User: How does a nanobody grip a surface where exposed hydrophobic side chains lie among charges of both signs? That is the problem at this site on a bacterial RelE/ParE family toxin, from a type II toxin-antitoxin system.

Target: MKREVVLSPAATRQFRALRAYDQGLLREAMKTQLQDDDAMQENRNRFRLRRPSEFADFELRARDLRVFYRVAQDQVQVALIGRKRGNALIVEGRRFVL

Starting nanobody: EVQLVESGGGLVQPGGSLTLSCAASGFTLGNGYVAWYRQAPGKKRELVAGILGHDFTLYMDSVKGRFTISRDNAKNSVYLQMNSLRAEDTAVYYCATDYTTGGRYNFGGEFLWGQGTLVTVSS

Folding the sequences together gives this model.
Amino acid sequence: MKREVVLSPAATRQFRALRAYDQGLLREAMKTQLQDDDAMQENRNRFRLRRPSEFADFELRARDLRVFYRVAQDQVQVALIGRKRGNALIVEGRRFVL
Amino acid sequence: EVQLVESGGGLVQPGGSLTLSCAASGFTLGNGYVAWYRQAPGKKRELVAGILGHDFTLYMDSVKGRFTISRDNAKNSVYLQMNSLRAEDTAVYYCATDYTTGGRYNFGGEFLWGQGTLVTVSS
């Protein structure tokens, strides 16, 4: 059974702040990589975080876009969306240093 | 009734410090995501800092090294320590959380926002 992909309020704001092209790219990646495939298995686009948090065990990579998520029963729970820029993450149009 | 209440805002000189508090009532904040946003007059509300769990923090580039976000679960609160304040830090500061009753993520929902606290940095 495929898992539903759900976004936190923060991830929803972050997704809505992307340009339409990037929203389309990310929507397709989440469908094919998280909903329609095994989101817990690593591959070229899905990686287990080295320092998991309570909110994310994995990251999905779609070009420079990053989706931080965990899997709970029948849901893929997205806690944060950003864009990688060097050693920084762009979140809601602002640069953040990790 | 669930709510977030900010406090600690005020008038401070450049180079000064303030500690903002964000207290949750009617629910347990837990280790949920809490973010501080700010809005200056005529500008869009912008993300300043966020904390996920106990240790995962995010800071906008211009406040890194000056601002520190922290949580105290015993007081059901999150704090923003603001040091080396500058005129451009003048804004209404809001806290917001992804969590609701029972300290659970509100997937598919909206942030719960506080009412804001004014910070003015002026000579």
């Amino acid at each position: 059974m495929k898992r539903e992909v759900v976004l936190s309020p923060a991830a929803t704001r972050q997704f809505r702040a992307l340009r339409a092209y990037d929203q389309g790219l990310l929507r397709e990646a989440m469908k094919t990589q998280l909903q329609d495939d095994d989101a817990m298995q690593e591959n070229r686009n899905r990686f287990r975080l080295r320092r998991p948090s309570e909110f994310a065990d994995f990251e999905l990579r779609a070009r420079d876009l990053r989706v931080f998520y965990r899997v709970a029963q029948d849901q893929v729970q997205v806690a944060l969306i950003g864009r990688k820029r060097g050693n920084a993450l762009i979140v809601e149009g602002r640069r953040f240093v990790l | 009734e669930v709510q977030l209440v900010e406090s600690g805002g005020g008038l401070v000189q450049p180079g000064g410090s303030l500690t903002l508090s964000c207290a949750a009532s009617g629910f347990t904040l837990g280790n949920g995501y809490v973010a501080w946003y700010r809005q200056a007059p005529g500008k869009k509300r912008e993300l300043v800092a966020g904390i996920l769990g106990h240790d995962f923090t995010l800071y906008m580039d211009s406040v890194k090294g000056r601002f520190t976000i922290s949580r105290d679960n015993a007081k059901n609160s999150v704090y923003l320590q603001m040091n080396s304040l500058r005129a451009e830090d003048t804004a209404v500061y809001y806290c917001a959380t992804d969590y609701t009753t029972g300290g659970r993520y509100n997937f598919g929902g909206e942030f719960l926002w506080g009412q804001g606290t004014l910070v003015t940095v002026s000579s």

Reply: It has to cover the nonpolar patches while leaving polar groups with a partner or access to water. Every structure and shift in binding here is computed for each variant, not measured. Each step is judged against the current lead, the best design so far. Numbering is sequential along each chain, not by an antibody scheme.

User: What does D98L, in CDR3, do?

Reply: The modelled interaction gets weaker, so the starting design stays. Binder D98 rests against target P9 and hydrogen-bonds to the backbone of A10. Leucine cannot make that bond, a plausible cause, though the variant's placement is too uncertain to confirm it.

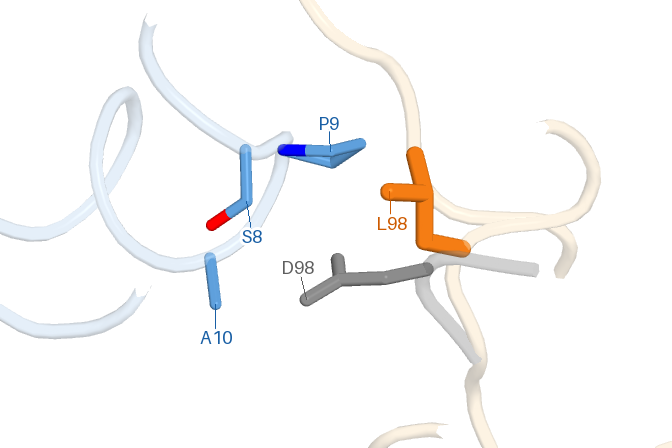
D98L overlaid on the earlier pose, with the old side chain gray, the new one orange and target S8, P9 and A10 blue. Each close-up shows one of several predicted models, with close polar atoms joined by dashes; the text counts only contacts that most of the models share.

User: And Y105F, in the same loop?

Reply: Predicted binding weakens, and the change is dropped. The tyrosine lies against target S8 and F55, whereas the phenylalanine variant has no reliable pose. Only a hydroxyl is removed, but no hydrogen bond is seen that would explain its value.

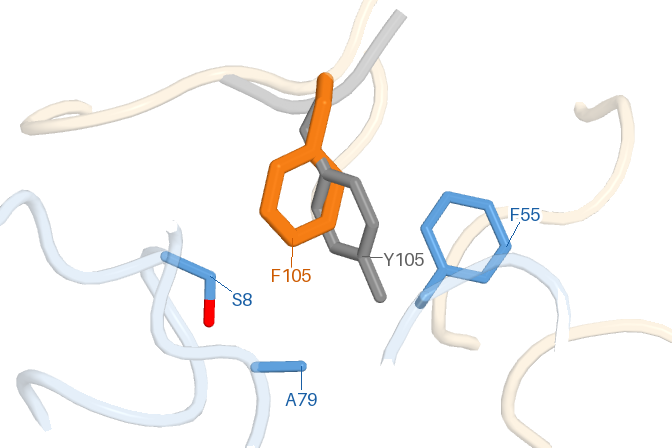
Y105F beside target S8, F55 and A79.

User: What about L52W, in CDR2?

Reply: This strengthens the modelled interaction and becomes the current lead. Leucine touches target F55, while tryptophan reaches both F55 and L80. Its broad ring probably covers more of this hydrophobic patch.

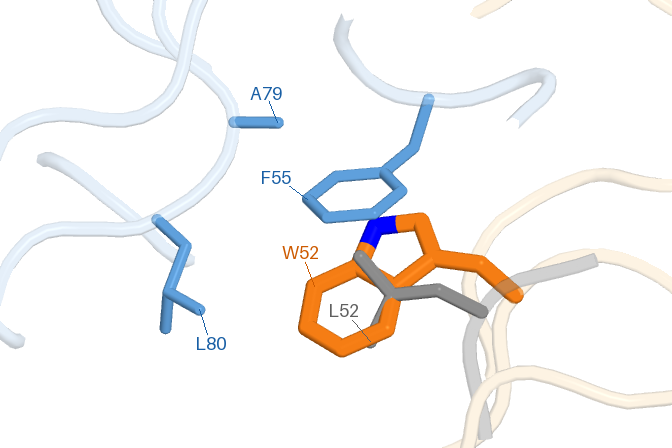
L52W with target F55, A79 and L80.

User: How does D98I fare?

Reply: The computed interaction is far weaker, so aspartate stays. In the current lead it contacts target P9; with isoleucine, the binder cannot be placed with confidence. Both hydrophobic replacements lose ground, suggesting that this end of the target helix prefers a small polar partner.

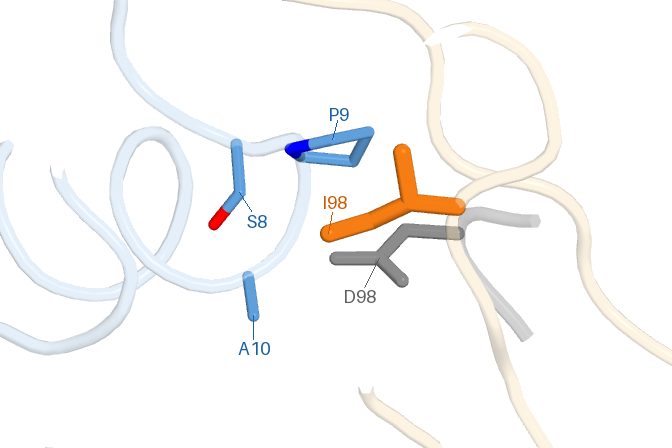
D98I near target S8, P9 and A10.

User: What happens with F107D, in CDR3?

Reply: The modelled interaction gets much stronger, making this the current lead. Phenylalanine spreads over target V6, L7, S8 and Q77, while aspartate touches only V6. That shrinking contact does not explain the gain; perhaps the loop settles better without the bulky ring.

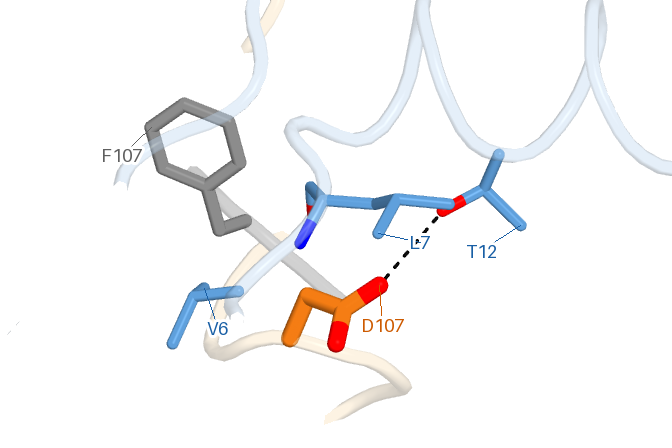
F107D, with the old binder superimposed on the new pose, near target V6, L7 and T12.

User: And D55S in CDR2 together with E110F in CDR3?

Reply: Predicted binding strengthens, and both changes join the current lead. Binder D55 has no consistent contact, whereas S55 hydrogen-bonds to target E54 through backbone and side chain. Either residue at binder position 110 only grazes target P9.

Elsewhere, the backbone of binder H54 bonds to target E54 and binder Y105 reaches target L7, while binder N31 and D107 stop packing against target E54 and V6, respectively. This step alone cannot divide the credit.

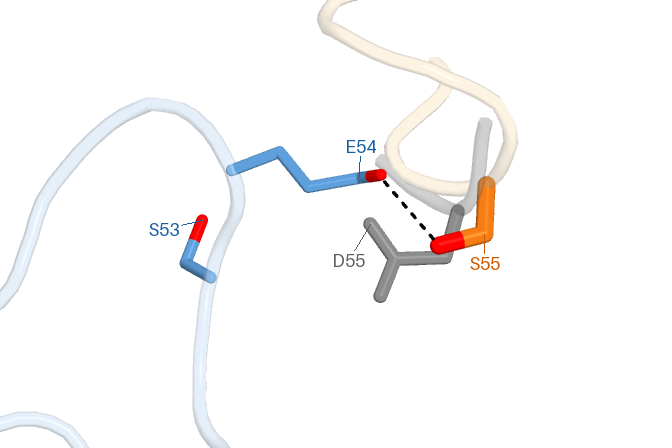
D55S next to target S53 and E54.

User: What does reverting with W52L do?

Reply: It weakens the modelled interaction, so tryptophan is kept. Leucine holds target F55 but loses L80. Binder F56 picks up that residue, and binder D98 and G103 add contacts with target A10 and Q77, apparently without making up for the large ring.

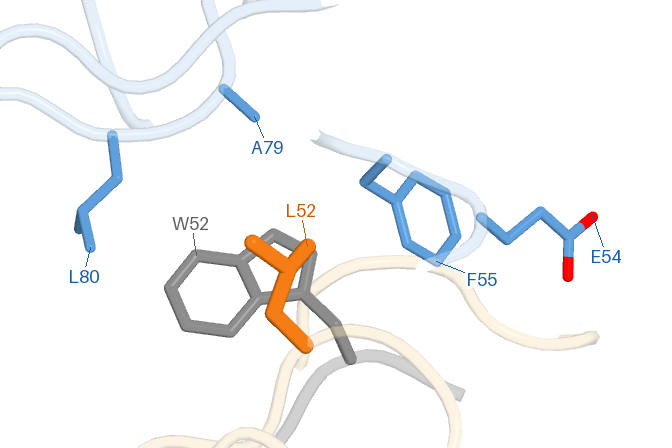
W52L among target E54, F55, A79 and L80.

User: And the reversal F110E?

Reply: Computed binding becomes far weaker, and F110 stays. This isolates position 110 as important, yet both side chains merely brush target P9, so the contacts do not say why. An effect on the shape or charge of CDR3 is possible.

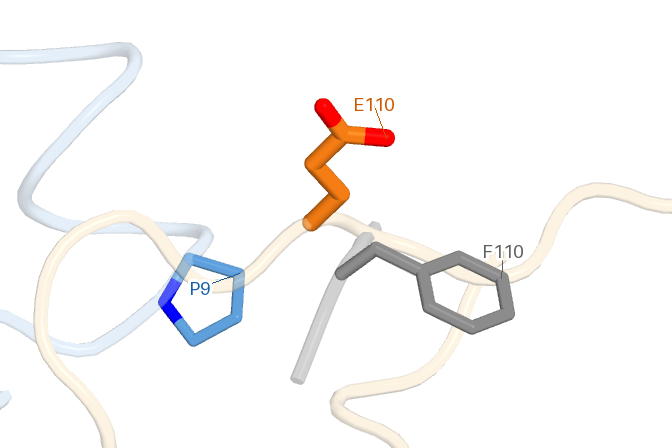
F110E near target P9.

User: What comes of Y105T?

Reply: The modelled interaction is about the same, and the current lead stands. Binder Y105 by now covers target V6, L7, S8 and Q77; threonine keeps only S8. Binder S55 also loses its backbone bond to target E54, and binder L58 its contact with target F96. Threonine retains a hydroxyl, unlike phenylalanine, which might matter, but those two changes are made in different designs.

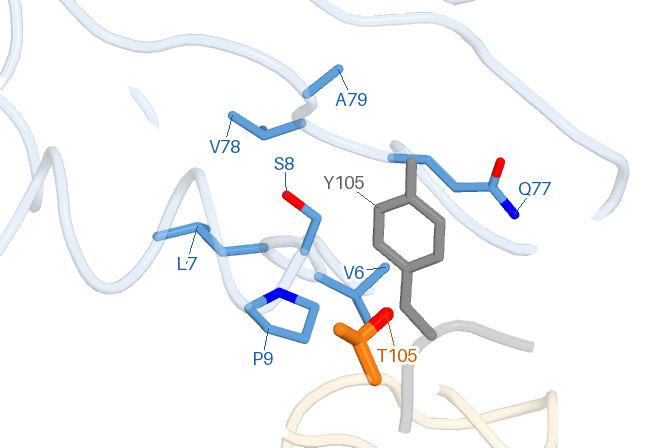
Y105T with target V6, L7, S8 and Q77 among its neighbours.

User: How about Y59I, in CDR2?

Reply: Predicted binding is much weaker, so the change is discarded. Binder Y59 forms a backbone-to-backbone hydrogen bond with target V97, and the variant has no dependable pose. Isoleucine has the same backbone groups, so tyrosine may help by holding this stretch in position.

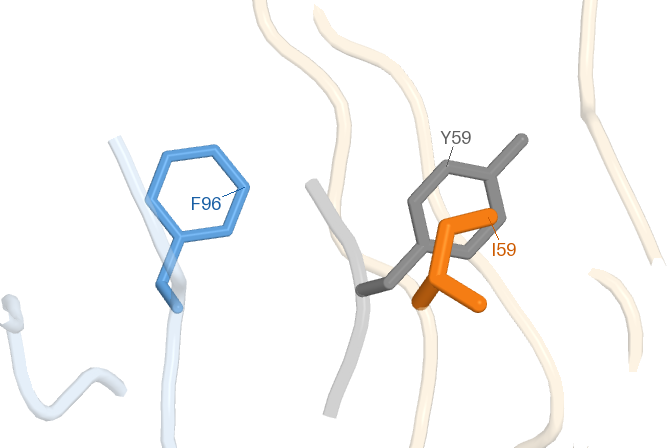
Y59I beside target F96.

User: What if Y59D is paired with F111D, in CDR3?

Reply: The pair greatly weakens the modelled interaction, and neither is kept. In the current lead, Y59 bonds to target V97 and F111 lies across target P9, A10 and R13. The variant's pose is uncertain. Putting charges in place of rings could be costly at either site.

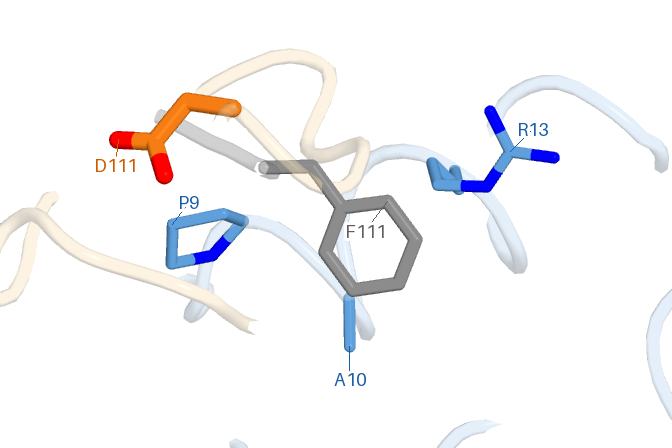
F111D overlaid on the earlier pose, near target P9, A10 and R13.

User: And N106P, in CDR3?

Reply: Computed binding is essentially unchanged, so the current lead keeps asparagine. Both residues touch target V6, which suggests that this contact does not need the amide.

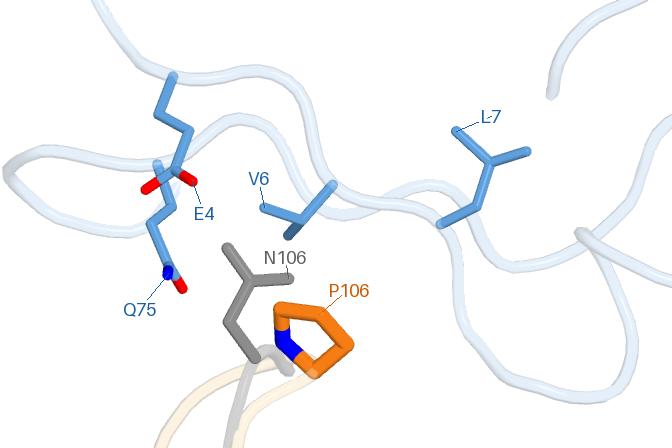
N106P with target E4, V6, L7 and Q75.

User: What do W52V and F111D do together?

Reply: They leave the modelled interaction far weaker and are set aside. The original rings cover separate target patches, F55 with L80 and the helix around A10, and without them no trustworthy pose emerges. Lost nonpolar packing is a likely cause, though each change's share is unknown.

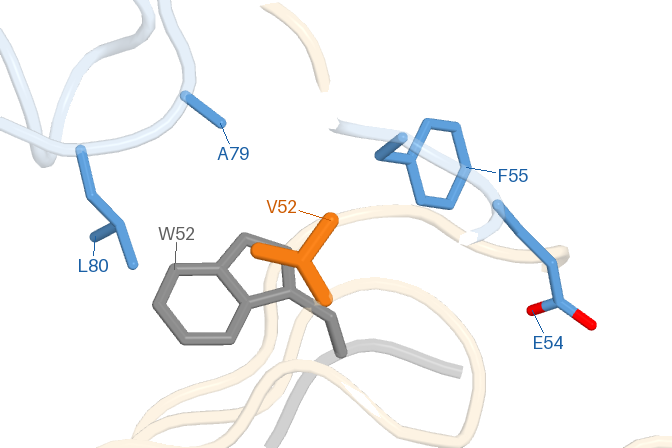
W52V facing target E54, F55, A79 and L80.

User: What about L58E with Y59L, both in CDR2?

Reply: Much weaker predicted binding results, and the current lead holds. Binder L58 sits against target F96, beside the backbone bond from binder Y59 to target V97. The variant cannot be positioned reliably. A charge against the target's ring, the missing tyrosine, or both could be responsible.

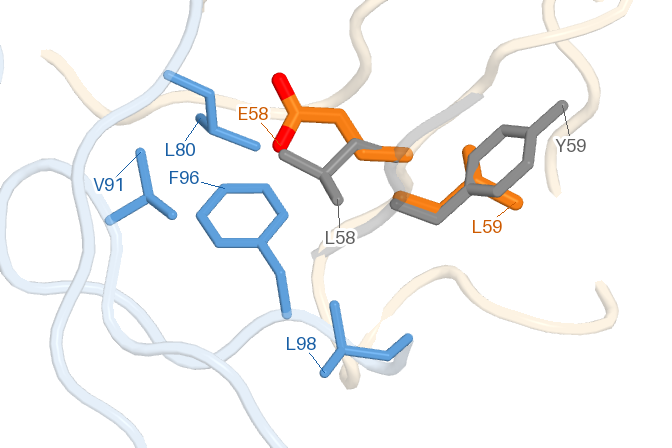
L58E and Y59L overlaid on the earlier pose, with target L80, V91, F96 and L98.

User: And S55D combined with F111L?

Reply: The modelled interaction weakens sharply, so neither carries forward. Binder D55 touches target S53 and bonds to the backbone of target E54, but sits near that glutamate's negative charge. Binder L111 keeps target R13 while losing P9 and A10. Hydrogen bonds from binder Y37, H54 and D98 also disappear, despite new packing elsewhere. Repulsion and poorer helix coverage may both contribute.

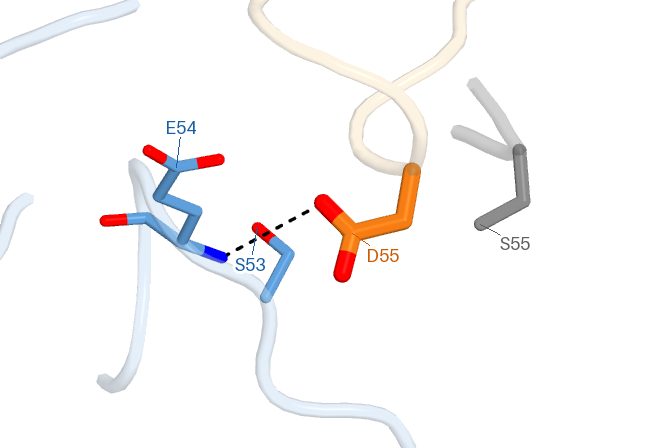
S55D beside target S53 and E54.

User: What does F111L do alone?

Reply: Computed binding is far weaker, so phenylalanine remains. Its ring spans target P9, A10 and R13, while the leucine variant has no well-defined placement. Hydrophobicity alone seems insufficient here; a broad, flat side chain probably fits the helix better.

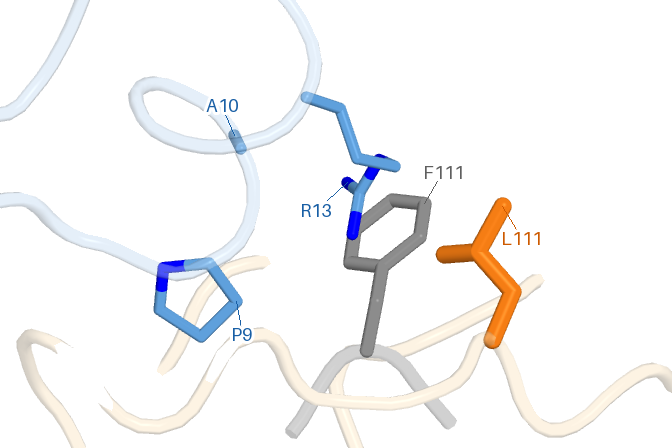
F111L against target P9, A10 and R13.

User: How does W52Q fare with R104S, in CDR3?

Reply: The modelled interaction gets much weaker, and both are rejected. Glutamine touches target F55 but misses L80. Binder R104 forms salt bridges with target E4 and D74 and contacts Q75, whereas serine has no lasting partner. Binder S55, D61 and F111 also lose contacts. The arginine's own contribution cannot be separated out.

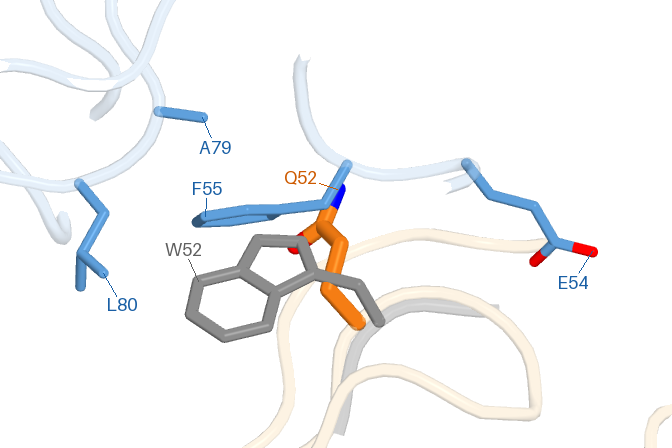
W52Q near target E54, F55, A79 and L80.

User: Which design comes out best overall?

Reply: The one carrying L52W, D55S, F107D and E110F. Its modelled interaction is far stronger than the starting design's, and its interface is predicted with confidence.

Final nanobody: EVQLVESGGGLVQPGGSLTLSCAASGFTLGNGYVAWYRQAPGKKRELVAGIWGHSFTLYMDSVKGRFTISRDNAKNSVYLQMNSLRAEDTAVYYCATDYTTGGRYNDGGFFLWGQGTLVTVSS

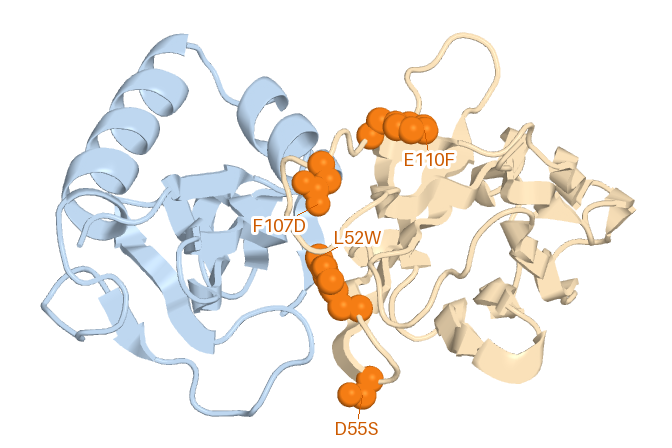
The final complex, with the target pale blue, the binder pale orange and side chains that differ from the start as orange spheres.

User: So what does this target want from a binder?

Reply: The predictions favor aromatic rings on two patches: binder W52 over target F55 and L80, and binder F111 on target P9, A10 and R13. Beside the latter, they favor the small, polar binder D98, bonded to the helix backbone. They also prefer binder Y59, D107 and F110, for reasons that side-chain contacts leave open.

Other features are present but not shown to help individually. Binder L47, L58 and M60 surround target F96, and binder S55 bonds to target E54. Binder R104 pairs with target E4 and D74, and binder E46 and D61 with target R94 and R95.

On the binder, threonine at 105 and proline at 106 are tolerated. The predictions argue against leucine or isoleucine at 98, phenylalanine at 105 or 107, glutamate at 110, and trading the rings at 52, 59 or 111 for smaller aliphatic side chains.